# Recognition of an Enterobacterales thioesterase by a minibinder

The target is a thioesterase from Enterobacterales, and the sequence used may represent one domain of it. Its binding site combines a β-strand available for backbone pairing, a neighbouring helical surface, several loops and the C-terminal tail.

Target sequence: MNCYLDARKAHTCCMVCSSRDNNPDTVNLMFSEHPDGSVCADYTANHRHQGYTGLLHGGMTSTLLDAAMTHCLFMQGVQALTAELTVRFISPVCTGDKLMVCARLLGQRRGIYLLEAWLTKGQQTVARATAKFIVPSQDIALAHR

Starting minibinder, 94 residues: GPEPKLERVWALFDFGDSLTVLIRINGKWHVFEFDIKKVKKKFKAEIKVLNVEVDVEVKKDDDGFELTMKTFLVPALKDGKPKVKVEIDDDDDD

Here is the predicted structure of the unmutated complex.
């Protein structure tokens, strides 16, 4: 609990936050942790964040995937910076779609954390991501060029 | 010291329309927007702001789109002005 609260103080994407900053109706993603260390949360596509008429904005898709991976690290007491991100957009998401976003830790070495995430509608994967996260104070040399 | 502190890098991709890269340094968001409506195969951007370089790529193939973003710490730009380099590769000559 303490690790999660400390890590959540880090700011996430403003696009999601600004639409919910006025509080009491803000719907937070509620991640549940599974025994294998993966995390999942439900999300219903909101028409306020659509890109094309009736479609969820692609930026929201990438935001959900990154949030899941970041949360997965939060549950382990890790606050890290996304250094590399790859997102595969497979199918469009429609306003009103009920989705699940999940993430899991694939591995770690020397303060580098490898994660994956996926966004599903029922059994259909509509997008997935992999990322490398680094802890800035431990990996400054790895992030320099 | 007073070194700029990278806090967050974020890439927002609007399917076949736009790419926005957001970089947060010392509590301030730096925002770079790209119109990618006419990109058919591959778009690349190299963004340098303060002590940060972000390389982003959007690639279209038969099954969809792929966004790749890589972030590096670099020597700070002395004039303080961001630098952006864009490359589009839509030819079949490769």
């Amino acid at each position: 609990m303490n690790c999660y609260l400390d890590a959540r103080k880090a700011h996430t994407c403003c696009m999601v936050c600004s639409s919910r900053d006025n509080n009491p109706d803000t719907v937070n993603l509620m991640f549940s942790e599974h025994p294998d260390g993966s995390v999942c949360a439900d999300y219903t596509a909101n028409h306020r964040h659509q890109g094309y008429t009736g479609l969820l904005h692609g930026g929201m898709t990438s935001t959900l995937l990154d949030a899941a991976m970041t949360h997965c690290l939060f549950m382990q007491g890790v606050q890290a910076l996304t250094a590399e991100l790859t997102v595969r957009f497979i199918s469009p998401v429609c306003t009103g779609d009920k989705l699940m976003v999940c993430a899991r830790l694939l591995g770690q070495r020397r303060g580098i954390y490898l994660l994956e995430a996926w966004l599903t509608k029922g059994q259909q994967t509509v997008a997935r991501a992999t990322a490398k996260f680094i802890v800035p104070s431990q990996d400054i040399a790895l992030a320099h060029r | 010291g007073p070194e700029p502190k990278l806090e967050r890098v974020w890439a927002l991709f609007d399917f076949g329309d736009s790419l926005t890269v957001l970089i947060r340094i010392n509590g301030k968001w730096h925002v770079f927007e790209f119109d990618i409506k006419k990109v058919k195969k591959k778009f690349k951007a190299e963004i340098k702001v303060l002590n940060v370089e972000v390389d982003v790529e959007v690639k279209k193939d038969d099954d969809g789109f792929e966004l790749t973003m890589k972030t590096f710490l670099v020597p700070a730009l002395k004039d303080g002005k961001p630098k952006v380099k864009v490359e589009i590769d839509d030819d079949d000559d490769d």

All structures and effects on binding described here are computed predictions rather than measurements.

In the starting design, binder strand 6 pairs with the target strand from Ala83 to Phe89 and continues to the target's tail. Binder strand 1 lies against the target's helical surface, from Gly59 to Asp66. Each variant is made from the best design so far and compared with it.

## Phe72 to Met

Changing binder Phe72 to Met gives a variant that is inferior by the score, so Phe stays. The ring, on strand 6, rests against target Arg145, whereas Met finds no lasting partner. The binder shifts, its Leu73 loses target Ala143 and His144, and its Trp10 no longer packs against target Thr63. A flat ring probably suits the arginine better than a flexible chain does.

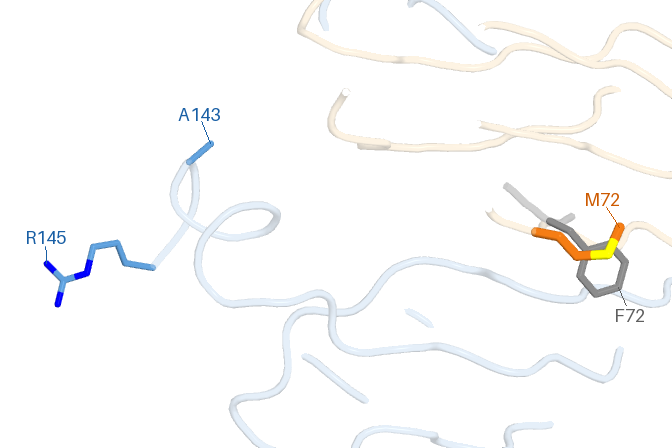
Binder Phe72 to Met beside target Ala143 and Arg145, with the old side chain gray, the new one orange and target residues blue. Here and below, any dashes link polar atoms that lie close in one sampled model; the discussion ignores those that don't recur across predictions.

## Val9 to Leu, Asp61 to Asn, Met69 to Gln, Leu73 to Ile

With these four binder edits, the variant is expected to be a far weaker binder and is dropped. Neutral Asn61 gives up the salt bridge to target Arg88. Gln69 preserves the contacts with target Leu85, Ile73 still holds the tail, and position 9 remains off the interface. Elsewhere, binder Arg8 loses target Asp66, and binder Ala11 loses target Ser62. The missing polar contacts may explain the decline, but no single edit can be blamed.

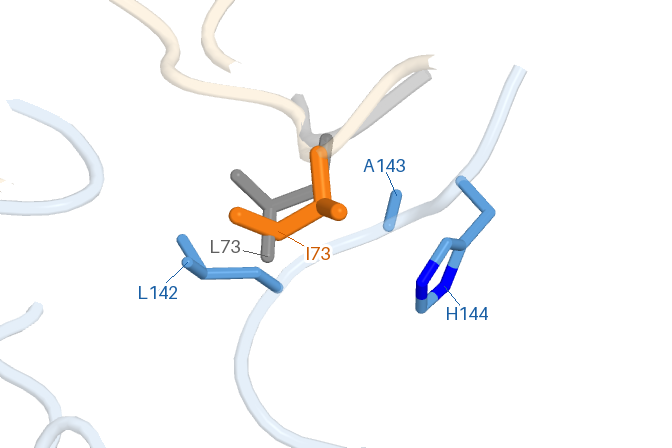
Binder Leu73 to Ile beside target Leu142, Ala143 and His144.

## Phe72 to Arg

A weaker binder is expected from Phe72 to Arg, and the edit is not kept. Contact with target Arg145 disappears, and binder Leu73 again loses target Ala143 and His144, although binder Phe13 gains a backbone hydrogen bond to target Gly58. Like charges may repel, but since neutral Met also does poorly, loss of the ring is the simpler inference.

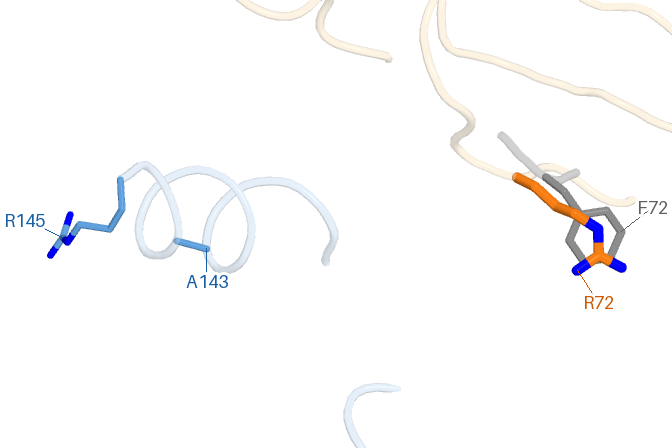
Binder Phe72 to Arg with target Ala143 and Arg145.

## Thr68 to Ile

Binder Thr68 to Ile is about equivalent by the score, and Thr remains. Both side chains only graze target Leu85 and Thr86 from strand 6, so a more hydrophobic group seems to have little to work with.

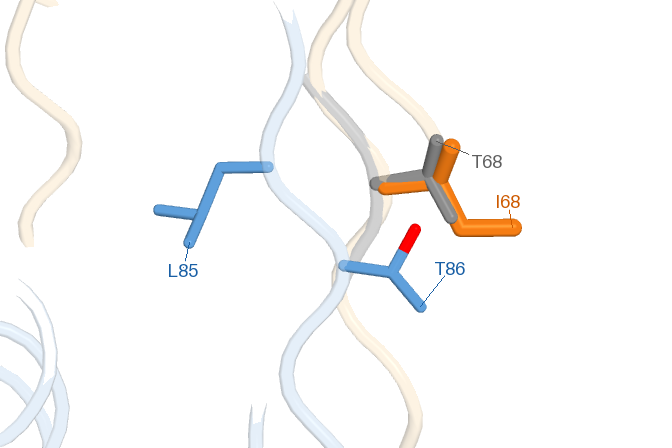
Binder Thr68 to Ile near target Leu85 and Thr86.

## Arg8 to Tyr

Predicted binding is essentially unchanged by binder Arg8 to Tyr, which is not adopted. This strand 1 position trades its salt bridge with target Asp66 for packing against target Met1. Either the new contact compensates or the bridge contributes little.

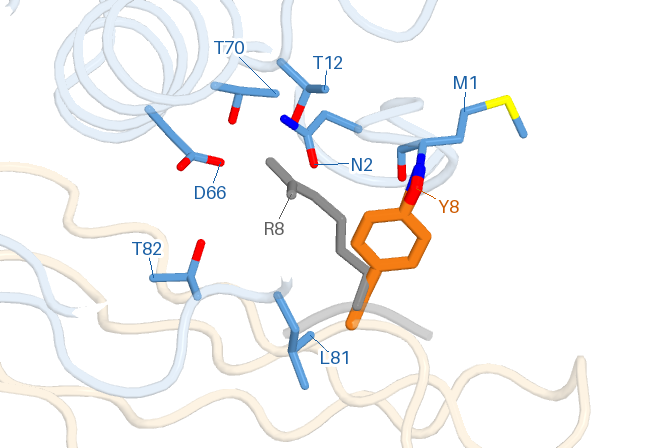
Binder Arg8 to Tyr among target residues including Met1, Asp66 and Leu81.

## Phe13 to Pro

Binder Phe13 to Pro is superior by the score and gives the new best design so far. Like Phe, Pro in strand 1 makes a backbone hydrogen bond with target Gly59 and lies against target Phe89. Binder Phe15 gains contact with target Leu55, while binder Ala11 loses its bond to target Ser62. Proline's own contacts do not explain the gain; its ring may restrict the backbone to a shape that fits this surface.

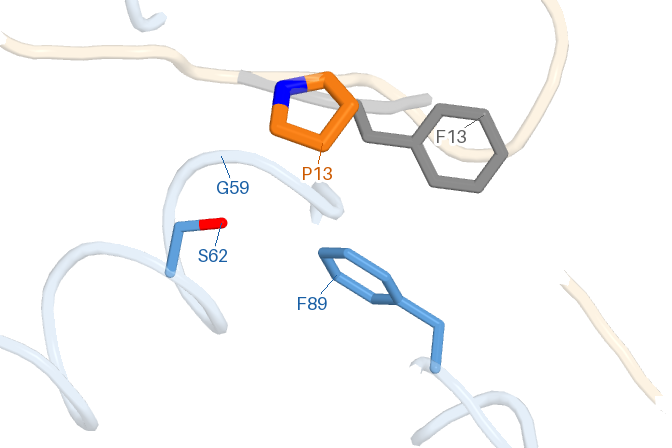
Binder Phe13 to Pro with target Gly59, Ser62 and Phe89.

## Phe15 to Tyr, Glu66 to Ile, Thr68 to Tyr, Thr71 to Ile

Together these binder edits leave the score about level, and none is retained. In its loop, Tyr15 exchanges packing against target Tyr52 and Leu55 for contact with target Gly58 and hydrogen bonds to the target backbone at Leu56 and Val93. Tyr68 adds a hydrogen bond to target Glu84. However, Ile66 loses target Thr86, and Ile71 lacks the hydroxyl that bonded to the backbone of target Ala83. Some tail contacts also go, so gains and losses may cancel.

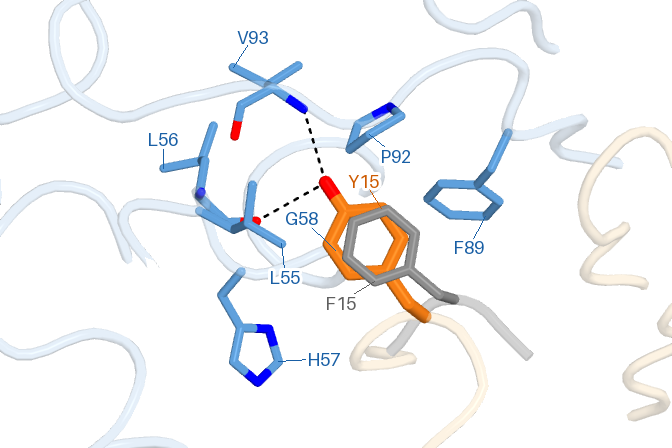
Binder Phe15 to Tyr among target residues including Leu56, Gly58, Pro92 and Val93.

## Leu67 to Asp

The single edit Leu67 to Asp is expected to make a far weaker binder and is rejected. Binder Leu67 sits within the paired stretch of strand 6, its backbone bonded to target Val87. With Asp, the binder cannot be placed reliably on the target. The likely cause is the cost of burying a carboxylate in nonpolar surroundings, which could undo the strand pairing.

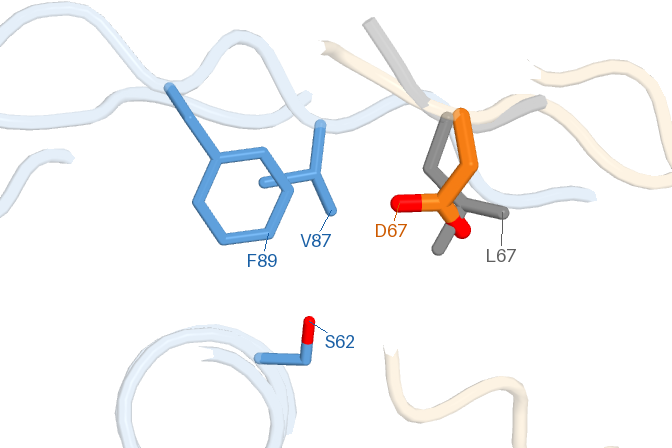
Binder Leu67 to Asp, overlaid on the earlier design's pose, with target Ser62, Val87 and Phe89.

## Val31 to Ile, Glu33 to Phe, Phe72 to Ile, Leu73 to Phe

This set of binder edits is far inferior by the score and is discarded. Positions 31 and 33, on strand 3, make no persistent target contact before or after. Phe72 and Leu73 hold the target's tail from Leu142 to Arg145, but neither replacement does. The binder moves, its Trp10 leaves target Thr63 and Asp66, and its Glu53 loses a salt bridge to target Arg145. Removing the ring at 72 may contribute again, though it is not isolated here.

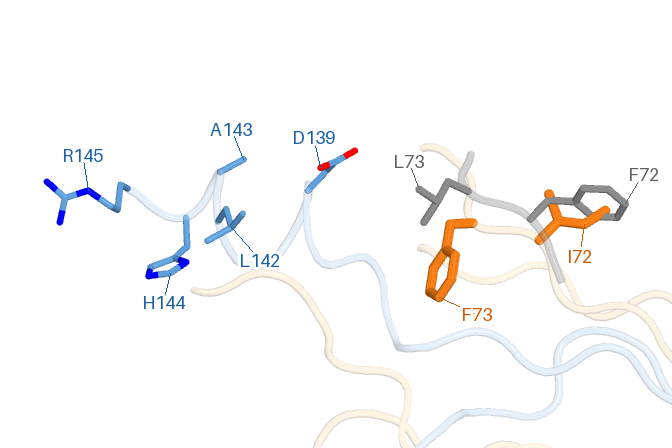
Binder Leu73 to Phe and Phe72 to Ile beside target Leu142 through Arg145.

## Asp17 to Lys, His30 to Tyr, Phe72 to Tyr, Leu73 to Glu

With this set of binder edits, the variant is expected to be a stronger binder, and all four join Pro13 in the best design so far. Tyr72 keeps an aromatic ring against target Arg145. Glu73 gives up the backbone bonds to the tail, Lys17 on strand 2 loses the hydrogen bond to target Tyr52, and position 30 stays off the interface.

The added contacts appear at binder Pro13, which now hydrogen-bonds through its backbone to target His57 and Gly58 and nestles against the latter. Closer seating of strand 1 may outweigh the losses, but which edit brings it about is unknown.

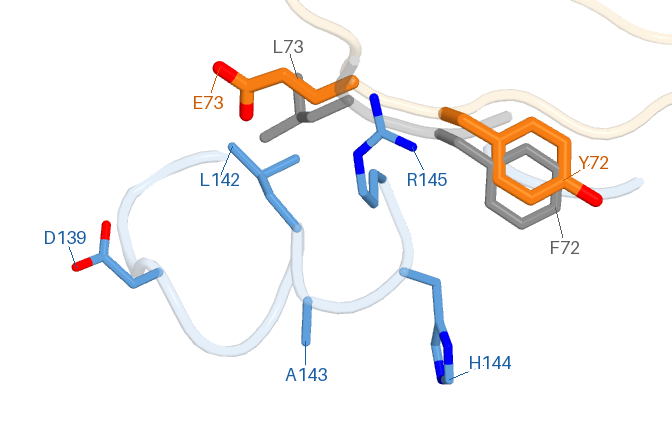
Binder Leu73 to Glu and Phe72 to Tyr beside target Leu142 through Arg145.

## Arg8 to Gln, Leu12 to Met, Pro13 to Ser, Asp63 to Ile

By the score, these binder edits are far inferior, and they are set aside. Gln8 loses the salt bridge to target Asp66. Ser13 keeps the backbone bond to target Gly59 but loses proline's contacts with target His57, Gly58 and Phe89. Met12 covers target Gly59 as Leu does, and loop position 63 remains peripheral. A loosened strand 1 is a plausible cause.

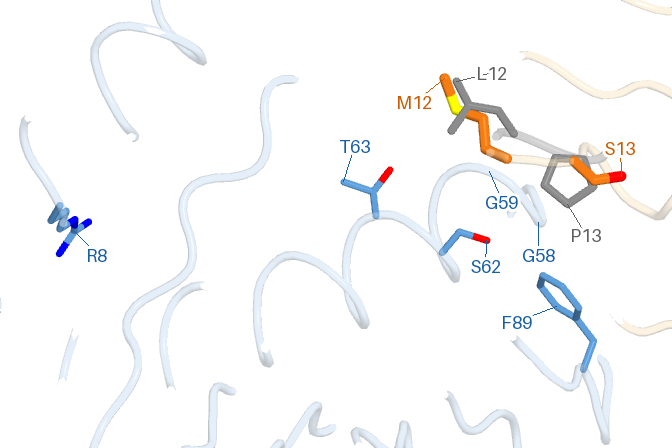
Binder Pro13 to Ser and Leu12 to Met near target Gly58, Gly59 and Phe89.

## Trp10 to Tyr, Leu12 to Arg, Pro13 to Gln, Leu22 to Gln

A much weaker binder is expected from these edits, so none is kept. Binder Trp10 covers target Thr63 and Asp66, whereas the smaller Tyr only brushes Asp66. Arg12 still meets target Gly59, but Gln13 loses the backbone bonds to target His57 through Gly59, and the binder shifts. Position 22 has no stable target contact either way, although a polar residue there could disturb the binder's fold.

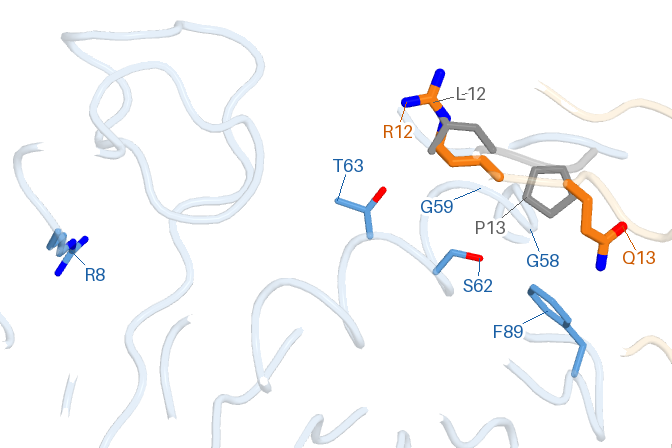
Binder Pro13 to Gln and Leu12 to Arg near target Gly58, Gly59 and Phe89.

## Leu12 to Lys, Gly64 to Glu, Glu66 to Leu, Leu67 to Ala

The variant carrying these binder edits is far inferior by the score and goes no further. Beforehand, Leu12, Glu66 and Leu67 lie against target Gly59, Thr86 and Val87, respectively, with Gly64 at the margin. Afterwards, no dependable arrangement of the complex emerges. Shortening Leu67 may remove nonpolar support for the paired strands, consistent with the Asp variant, but the other edits could also be responsible.

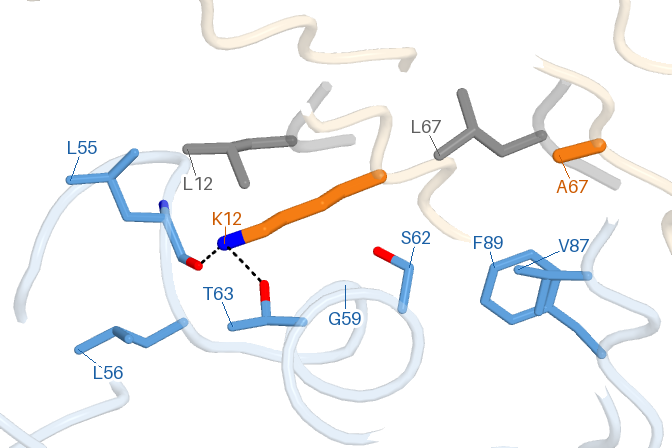
Binder Leu12 to Lys and Leu67 to Ala with target Gly59, Ser62, Val87 and Phe89.

## Glu7 to Ile, Trp29 to Tyr, Glu66 to Asp, Leu67 to Phe

This combination is expected to be a far weaker binder and is not adopted. Binder positions 7 and 29 touch the target lightly at most. Asp66 gains a salt bridge to target Arg88, while Phe67 keeps its backbone bond but moves its packing from target Val87 to Phe89. The binder is displaced, with Trp10 losing target Asp66, Pro13 its bond to target Gly58, and Tyr72 target Arg145. Phe may be too bulky at 67, though it is not tested alone.

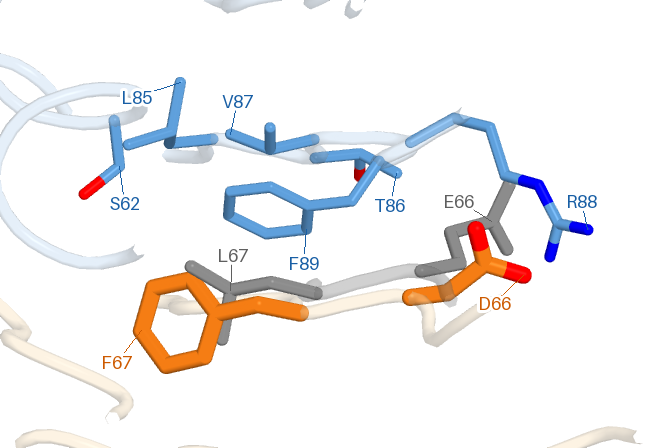
Binder Leu67 to Phe and Glu66 to Asp along target Leu85 through Phe89.

## Lys17 to Trp, Asp63 to Asn, Phe65 to His, Glu73 to Ala

These binder edits prove inferior by the score and are left behind. Trp17 gains packing against target Tyr52, and Ala73 engages target Ala143 and His144. Asn63 and His65 preserve their predecessors' contacts. Binder Pro13, however, loses target His57 and Gly58, which suggests that contacts added at the edges do not repay poorer seating of strand 1.

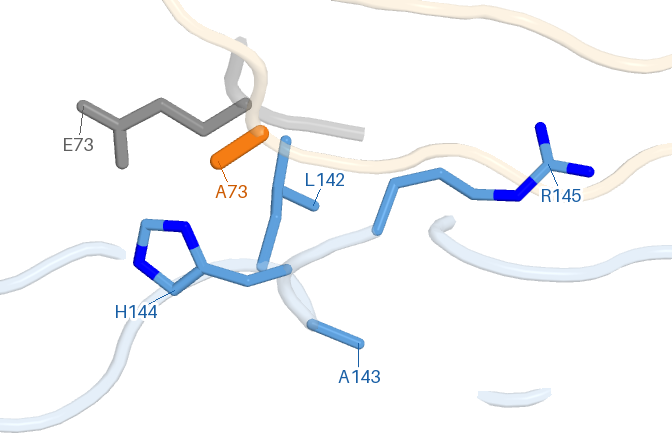
Binder Glu73 to Ala beside target Leu142, Ala143, His144 and Arg145.

## Phe65 to Val

Binder Phe65 to Val is expected to bind about equally well, and Phe stays. Val maintains both the backbone bond and the packing with target Phe89, so this strand 6 position does not appear to need a ring.

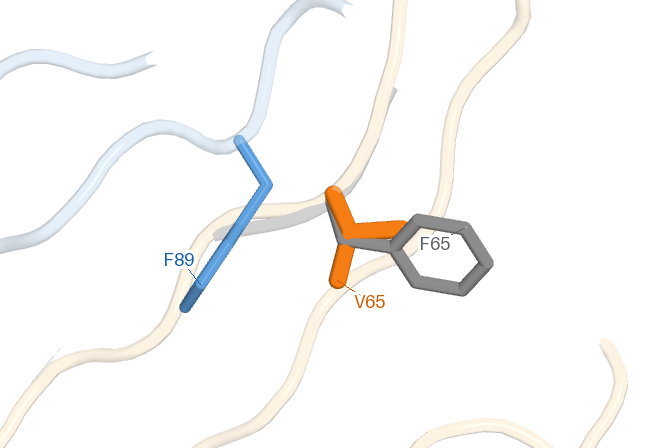
Binder Phe65 to Val against target Phe89.

## Glu73 to Gln

The score hardly moves with binder Glu73 to Gln, and Glu is retained. Where Glu only skims the tail, Gln forms a backbone bond with target Ala143 and rests against target His144. These extra contacts bring no evident predicted benefit.

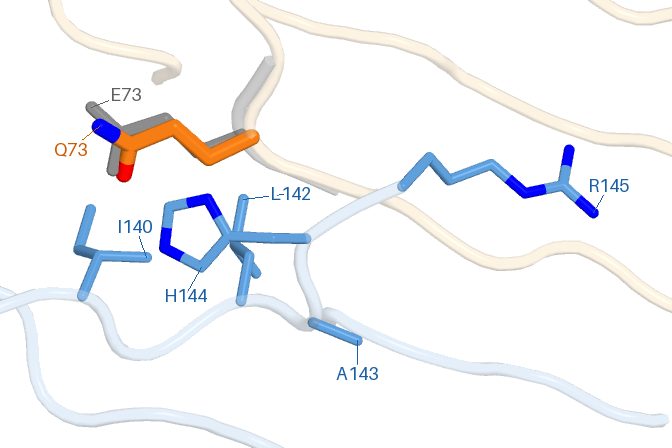
Binder Glu73 to Gln beside target Leu142, Ala143, His144 and Arg145.

## The resulting design

The best design overall carries Phe13 to Pro, Asp17 to Lys, His30 to Tyr, Phe72 to Tyr and Leu73 to Glu. It is far superior to the start by the score, and its interface is predicted with confidence.

Final sequence: GPEPKLERVWALPDFGKSLTVLIRINGKWYVFEFDIKKVKKKFKAEIKVLNVEVDVEVKKDDDGFELTMKTYEVPALKDGKPKVKVEIDDDDDD

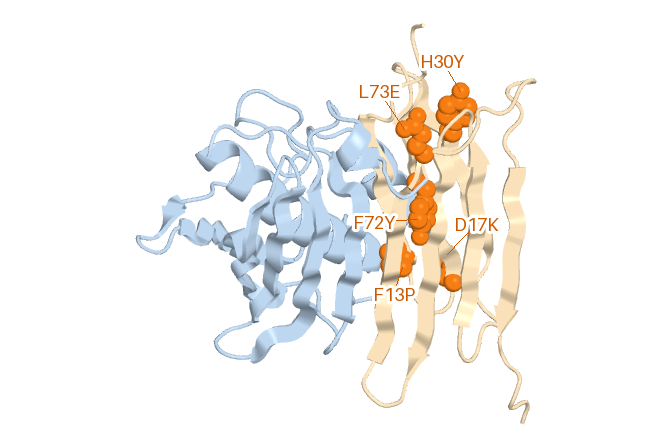
The whole final complex, with the target pale blue, the binder pale orange and side chains that differ from the start as orange spheres.

## What the target asks of a binder

The predictions favor a binder strand whose positions 65, 67, 69 and 71 pair through the backbone with target Phe89, Val87, Leu85 and Ala83. Position 67 appears to need a medium-sized nonpolar side chain such as Leu, while 65 accepts Phe or Val.

On strand 1, they favor Pro13 seated against target His57 through Gly59, with Trp10 and Leu12 on the helical surface, although those two are never varied alone. At the target's tail, they favor an aromatic ring, Phe or Tyr, at binder position 72 against target Arg145. Binder positions 8, 68 and 73 each tolerate the single edit tried.

The predictions argue against a negative charge at 67, a nonaromatic residue at 72 and, less certainly, resizing Leu67 or replacing several strand 1 residues together. They give little reward for extra peripheral contacts, and appear to favor designs that keep both strands seated.